# Mutating a nanobody against RsfS

Our target is the ribosomal silencing factor RsfS from Chlorobiaceae.

Target sequence: MKSEHESNEAMVQEIEESELLAQRIAELALEKKCEVVKILDVRGLTSITDFFVIATADSERKAKASADHILDELRTEEGERPLHVEGLDSQHWILLDYVDVVVHLFLPDERRFYDLESLWSDAPTTLVG

Starting nanobody, numbered sequentially along the chain like the target: QVQLAESGGGLVQPGGSLRLSCSASGGLDGIIAVGWYRQAPGKQRELVASINLQSDGPTNYADSVKGRFTISRDNVEKRVYLEMNNLKPEDTAVYYCNALRGTKLYWGQGTQVTVSS

In silico complex, binder last:
């Protein structure tokens, strides 16, 4: 009779570091009250990244606060720094590039208009909150 | 690196038409999406139209311009256009294009559109 303990460890060992990073980023966005926070698993669909984390901030101030929170917590807790950060002066669309995870923080109009999610409609998607 | 340039702005009477053009150094290859924004004096920049270049080209429009503005791509000229019809004084603004390529966002310098009798 095979051990159920070994089967559980094998399943846990299949979770990649990039997926854990995406999950942590999504949690941090939720802590700052971002809405409709989704993780898109694009492994095998594009060479851009492994995961997208897409979230809505209902104001420029919330978008900035959420970006700062993610940046600060990942640096302090994980020693993670982004390859680069992109944002508009108005902060309507903030992009954090952690290489294996790319974060998009949108104001509502930008999220609806660009609809990046439909580009990756084949990607397994998790609604975190 | 990508450099964006807008052209086609100008002075036009109410009811008139203009076609704005957004070009990218190196063409449109690798650009995921293009948006057109406008900013009137003393107002915040607003997104008015967008096109996704990595699929069959879905487009979106702000309610204030829907039915009057058309965003499109030209694969031969390698440009994205904003065709503006039935222009109104409230359309007066500096119009900017932006583009997402990979993980980087780029903005053009803007082109002035003035609608005045």
């Amino acid at each position: 009779m095979k051990s159920e303990h070994e089967s559980n460890e094998a399943m846990v060992q299949e979770i990649e570091e990039s997926e854990l990073l995406a999950q942590r980023i999504a949690e941090l966005a939720l802590e700052k009250k971002c809405e409709v926070v989704k993780i898109l698993d694009v492994r095998g669909l594009t060479s851009i990244t492994d995961f997208f984390v897409i979230a809505t901030a209902d104001s420029e101030r919330k978008a900035k606060a959420s970006a700062d929170h993610i940046l600060d917590e990942l640096r302090t807790e994980e020693g993670e720094r982004p390859l680069h950060v992109e944002g508009l002066d108005s902060q309507h669309w903030i992009l954090l590039d952690y290489v294996d995870v790319v974060v998009h923080l949108f104001l509502p109009d930008e999220r609806r208009f660009y609809d990046l999610e439909s580009l990756w409609s084949d990607a397994p998607t998790t609604l975190v909150g | 690196q990508v450099q964006l340039a807008e052209s086609g702005g100008g002075l036009v009477q109410p009811g008139g038409s203009l076609r704005l053009s957004c070009s990218a150094s190196g063409g449109l290859d690798g650009i995921i999406a293009v948006g057109w924004y406008r900013q009137a004096p003393g107002k915040q920049r607003e997104l008015v139209a967008s096109i996704n270049l990595q699929s069959d080209g879905p487009t979106n429009y702000a309610d204030s311009v829907k039915g009057r503005f058309t965003i499109s791509r030209d694969n031969v000229e390698k440009r994205v256009y904003l065709e503006m019809n039935n222009l109104k004084p409230e359309d007066t603004a500096v119009y900017y294009c932006n583009a997402l390529r990979g993980t980087k966002l780029y903005w053009g310098q803007g082109t002035q559109v003035t609608v005045s009798s």

Every structure and every outcome here comes from computation, so when we call a mutant better or worse, we mean a prediction and never a measured affinity.

## Ile32Leu + Gln54Arg

We begin with the nanobody's Ile32, in CDR1, which grazes the target's Ile48, Leu116 and Leu119, and its Gln54, in CDR2, which rests against Leu119. This mutant's affinity is estimated to be close to that of the starting design, which remains our baseline. Both new side chains lie against Leu119, and the arginine finds no charged partner.

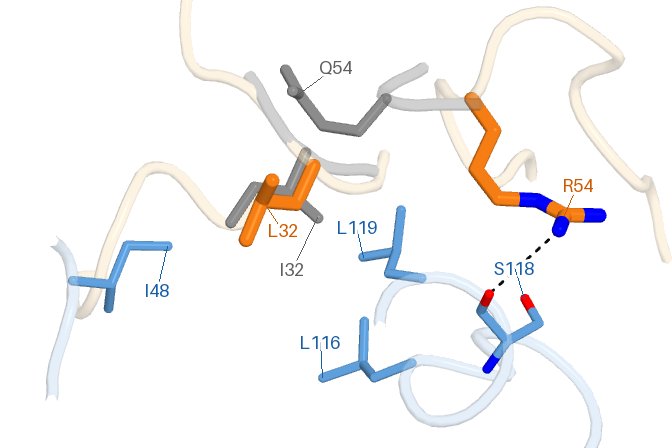
Ile32Leu and Gln54Arg near the target's Ile48, Leu116 and Leu119, with old side chains in gray, new ones in orange and target residues in blue. Only one of the repeated predictions is pictured each time, with dashes for its possible hydrogen bonds; the discussion ignores those that don't recur across predictions.

## Ser50Thr + Gln54Arg

Now the same arginine comes with a change at CDR2's Ser50, which hydrogen-bonds to the backbone of the target's Phe113 and sits against Phe113 and Tyr114. The pair is likely a large improvement, and it becomes the baseline.

Thr50 keeps serine's contacts, and Arg54 still lies on Leu119. Threonine's extra methyl may fit the aromatic patch more snugly while its hydroxyl preserves the bond, though we never see this mutation alone.

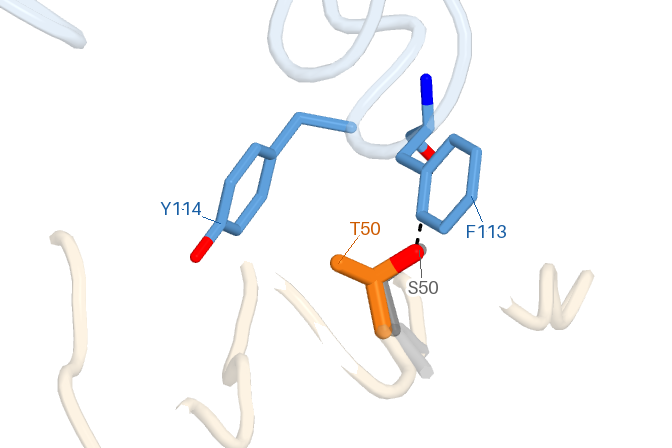
Ser50Thr beside the target's Phe113 and Tyr114.

## Val34Ile + Asn52Ala

In CDR1, Val34 only brushes the target's Tyr114, while in CDR2, Asn52 leans on Leu119. With these mutations, the nanobody's predicted hold loosens, so we keep the baseline. The new residues make much the same contacts, and Arg54 even gains the target's Trp120, which leaves the decline unexplained.

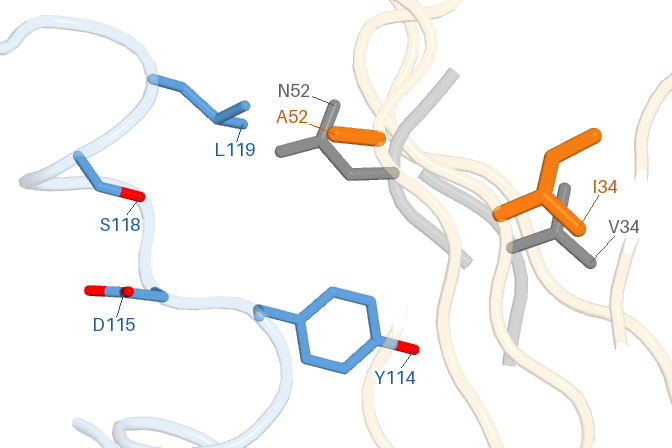
Val34Ile and Asn52Ala near the target's Tyr114, Asp115 and Leu119.

## Thr103Asn + Leu105Phe

Let's turn to CDR3, which faces the target's strands. Thr103 hydrogen-bonds to Asp97 and, through its backbone, to His84, and it nestles against Asp97 and Val102. Leu105 covers the target's Glu86 and Trp93. The mutant's estimated affinity is lower than the baseline's, and we drop both changes.

Asn103 preserves threonine's contacts, and Phe105 extends to Gly87 and Leu95. But the nanobody's framework Tyr37 loses its hydrogen bond to the target's Glu110. Perhaps the bulkier ring shifts how the whole nanobody sits.

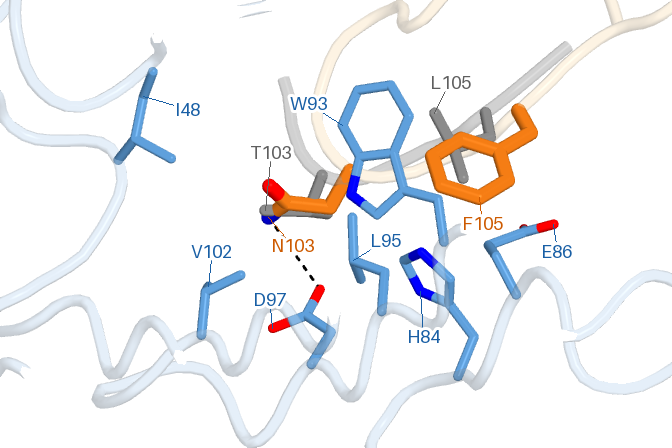
Thr103Asn and Leu105Phe among the target's His84, Glu86, Trp93, Leu95 and Asp97.

## Ile32Leu + Asn52Gly + Gly57Asp

Here Ile32 again skims the target's Ile48, Leu116 and Leu119, Asn52 rests on Leu119, and CDR2's Gly57 has no lasting contact. The combination is likely an improvement, and all three mutations enter the baseline.

Leu32 now settles against the target's Trp120, and the nanobody's Tyr37 gains packing with Tyr114. Gly52 hardly reaches Leu119, and Asp57 has no steady partner. Since Leu32 brought no evident gain in our first mutant, it may need the room or flexibility that glycine offers.

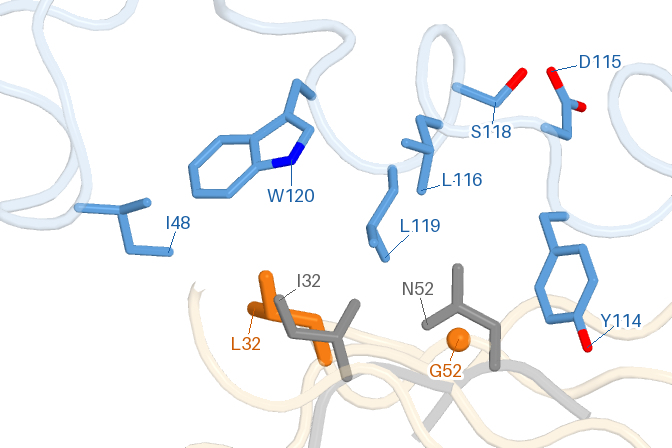
Ile32Leu and Asn52Gly near the target's Ile48, Leu119 and Trp120.

## Leu100Asn + Leu105Pro

These two CDR3 leucines share the target's Trp93, with Leu100 also touching the target's His104 and Leu105 its Glu86. The predicted hold loosens sharply, and the baseline stands.

No reliable pose emerges, so we can only reason from chemistry. Asparagine puts a polar group against an aromatic surface, and proline shortens the side chain while constraining the backbone. Either could undo the hydrophobic cover over Trp93.

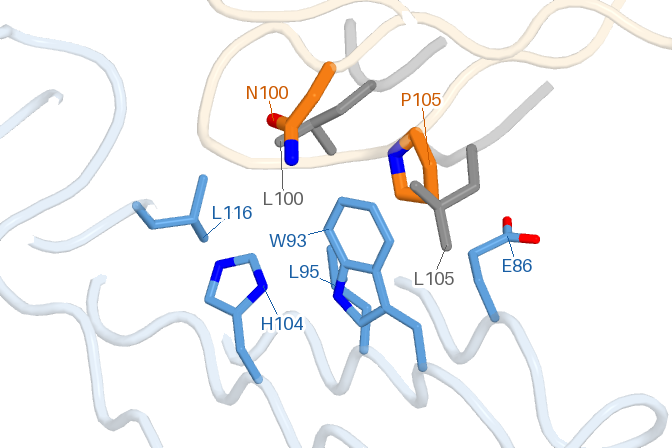
Leu100Asn and Leu105Pro by the target's Glu86, Trp93 and His104.

## Arg54Tyr + Lys104Thr

By now, the nanobody's Arg54 lies along the target's Leu119 and Trp120, hydrogen-bonds to the Leu119 backbone and forms a salt bridge with Asp122. CDR3's Lys104 rests on the target's His84. We estimate a far lower affinity for this mutant and leave it behind.

Tyr54 stays on Leu119 and bonds to the Tyr114 backbone, but gives up Trp120 and Asp122. Thr104 bonds to His84 and touches Glu86, while the nanobody's Tyr37 loses its packing with Tyr114. The lost packing may matter, as may removing two positive charges facing an acidic target.

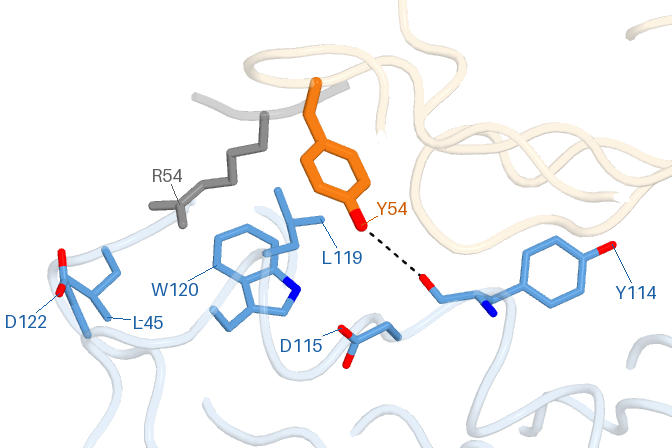
Arg54Tyr near the target's Tyr114, Leu119, Trp120 and Asp122.

## Ala33Asp + Gly102Ala + Leu105Glu

CDR1's Ala33 sits against the target's Tyr114. In CDR3, Gly102 grazes the target's Ile48, and Leu105 covers Glu86 and Trp93. This trio is likely a major setback, and none of it carries forward.

The model cannot place the mutant with confidence. Plausibly, Asp33 buries a charge against an aromatic ring and Glu105 is repelled by Glu86, although Ala102 could contribute too.

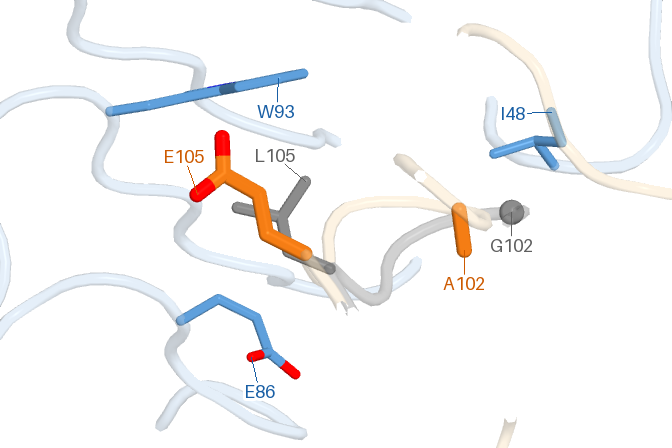
Gly102Ala and Leu105Glu, laid onto the earlier design's pose, near the target's Ile48, Glu86 and Trp93.

## Arg54Ile + Thr103Arg

Remember that Arg54 engages the target's Leu119, Trp120 and Asp122, while Thr103 engages His84, Asp97 and Val102. With this pair, the predicted hold is about unchanged, and so the baseline stays.

Ile54 keeps the packing with Leu119 and Trp120 but loses the polar bonds. Arg103 gives up His84, forms a salt bridge with Asp97, bonds to the Ile48 backbone and lies against Ile48, Val99 and Val102. A gain at one site may offset a loss at the other, or neither may matter much.

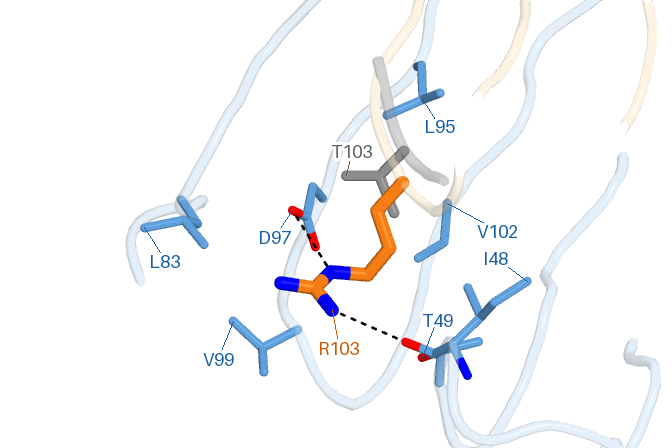
Thr103Arg among the target's Ile48, Asp97, Val99 and Val102.

## Thr50Ile + Arg54Asn

Both mutations fall in CDR2, where Thr50 bonds to the target's Phe113 backbone and Arg54 stretches past Leu119 and Trp120 to Asp122. The estimated affinity falls far below the baseline's, and we discard the pair.

There is no trustworthy pose to inspect. Isoleucine lacks the hydroxyl that serine and threonine share, and asparagine offers neither arginine's reach nor isoleucine's hydrophobic surface, so either could be responsible.

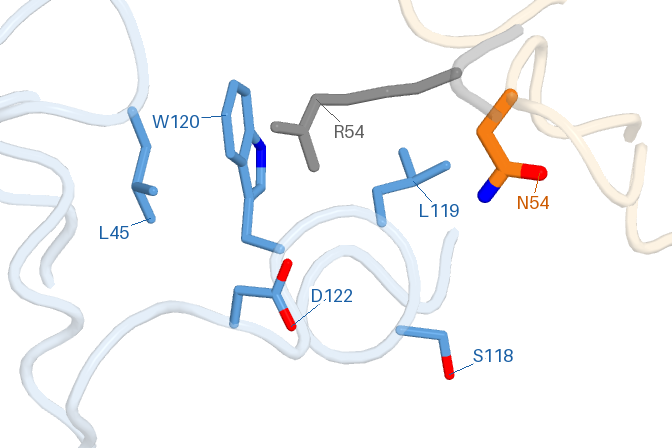
Arg54Asn near the target's Leu119, Trp120 and Asp122.

## Asp56Asn + Asp57Gly

Neither of these CDR2 aspartates makes a steady contact with the target, and the second mutation restores the original glycine. The pair is likely an improvement, and we adopt it as the baseline.

Asn56 still has no regular partner, and Gly57 just brushes the target's Leu119, so contacts explain little. Removing two negative charges may ease repulsion from a target surface that carries Asp115 and Asp122.

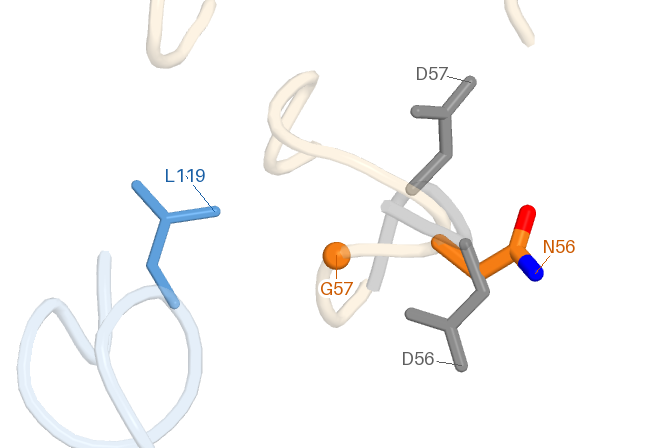
Asp56Asn and Asp57Gly with the target's Leu119.

## Leu32Phe + Lys104Arg

The nanobody's Leu32 now touches both Ile48 and Trp120 on the target, and its Lys104 rests on His84. With these mutations, the modelled hold weakens, and we retain the baseline.

Phe32 keeps the same partners, while Arg104 adds a hydrogen bond to His84 and a salt bridge with Glu86. Those contacts don't account for the result, though the rigid ring might fit less comfortably than leucine.

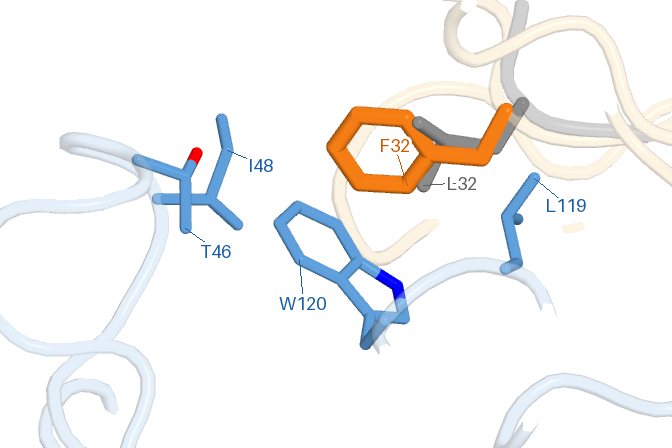
Leu32Phe beside the target's Ile48, Leu119 and Trp120.

## Gly52Phe + Gly102Ile

Next come two nanobody glycines, Gly52 skimming the target's Leu119 and Gly102 skimming its Ile48. The mutant's affinity is estimated to be much lower, so both glycines stay.

We get no dependable pose. Large side chains may find no room here, or the loops may need backbone angles that glycine adopts most easily.

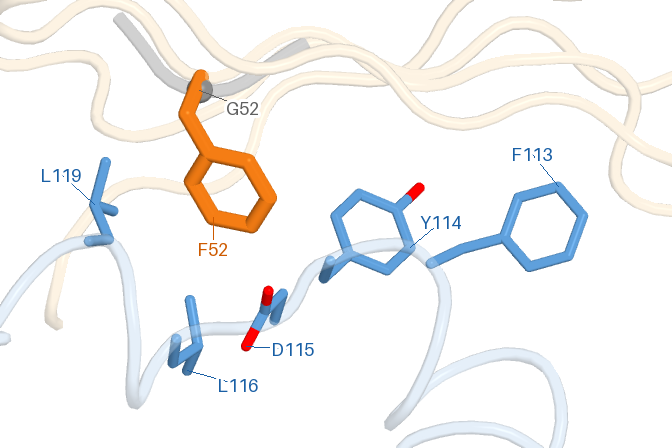
Gly52Phe, laid onto the earlier design's pose, near the target's Tyr114, Asp115 and Leu119.

## Leu32Ile + Gly102Leu

This mutant returns Leu32, which contacts the target's Ile48 and Trp120, to isoleucine, and puts leucine at Gly102, on the edge of Ile48. It is likely a large setback, and the baseline holds.

Leu102 does press against Ile48, but Ile32 loses that residue and only grazes Leu119 and Trp120. The CDR3 leucine may be displacing CDR1, or isoleucine's branching may simply suit the site less well.

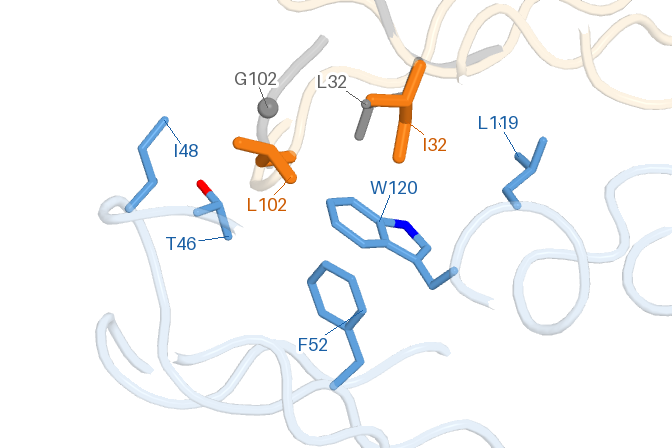
Leu32Ile and Gly102Leu near the target's Ile48, Leu119 and Trp120.

## Leu32Ile + Val34Ile + Gly35Leu

All three mutations lie in CDR1, where Leu32 meets the target's Ile48 and Trp120, and Val34 and Gly35 lightly touch Tyr114. The predicted hold loosens greatly, and we keep none of them.

Ile32 makes only glancing contacts, and Ile34 has no steady ones. Leu35 reaches Tyr114, but the nanobody's Tyr37 loses its hydrogen bond and packing there, and Thr50 loses its packing too. The leucine probably crowds out established partners, though the other changes may share the blame.

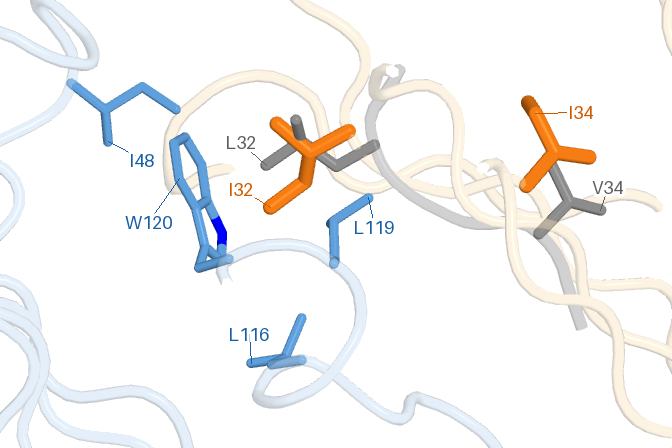
Leu32Ile and Val34Ile near the target's Ile48, Leu119 and Trp120.

## What this target wants

Our best design overall carries Ile32Leu + Ser50Thr + Asn52Gly + Gln54Arg + Asp56Asn. It is predicted to bind far better than the start, with a confidently modelled interface.

Final sequence: QVQLAESGGGLVQPGGSLRLSCSASGGLDGILAVGWYRQAPGKQRELVATIGLRSNGPTNYADSVKGRFTISRDNVEKRVYLEMNNLKPEDTAVYYCNALRGTKLYWGQGTQVTVSS

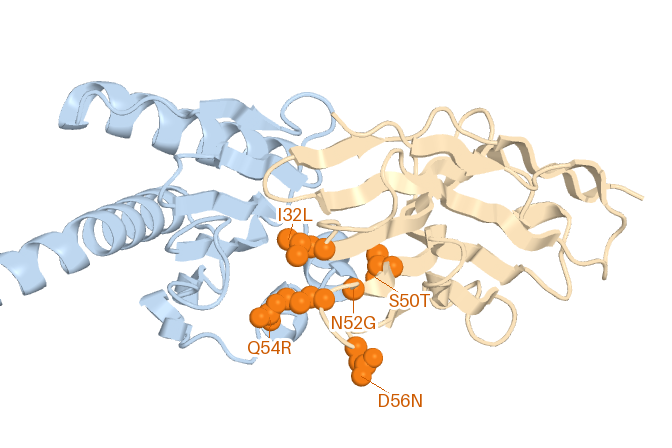
The final complex, with the target in pale blue, the nanobody in pale orange and side chains that differ from the start as orange spheres.

So what do the predictions favor? Around the target's Phe113 and Tyr114, they favor a close, uncharged fit. The nanobody supplies a small Ala33, a hydrophobic Leu47, hydrogen bonds from Tyr37 and Asn98 to Tyr114, and bonds from Thr50 and Asn60 to the Phe113 backbone.

Around the target's Trp120, they favor leucine at nanobody position 32 and, at 54, a side chain that lies along both Leu119 and Trp120. Arginine does this and also reaches Asp122. On the target's strands, they favor Leu100 and Leu105 over Trp93, with a hydrogen-bonding residue at 103 facing Asp97 and Lys104 against His84.

Although these lessons come from combined mutations, the predictions argue against bulk at the nanobody's glycines 35, 52 and 102, acidic residues at 33, 56, 57 and 105, and losing the hydroxyl at 50. Above all, they discourage adding a contact at the expense of those already surrounding the target's Tyr114 and Trp120.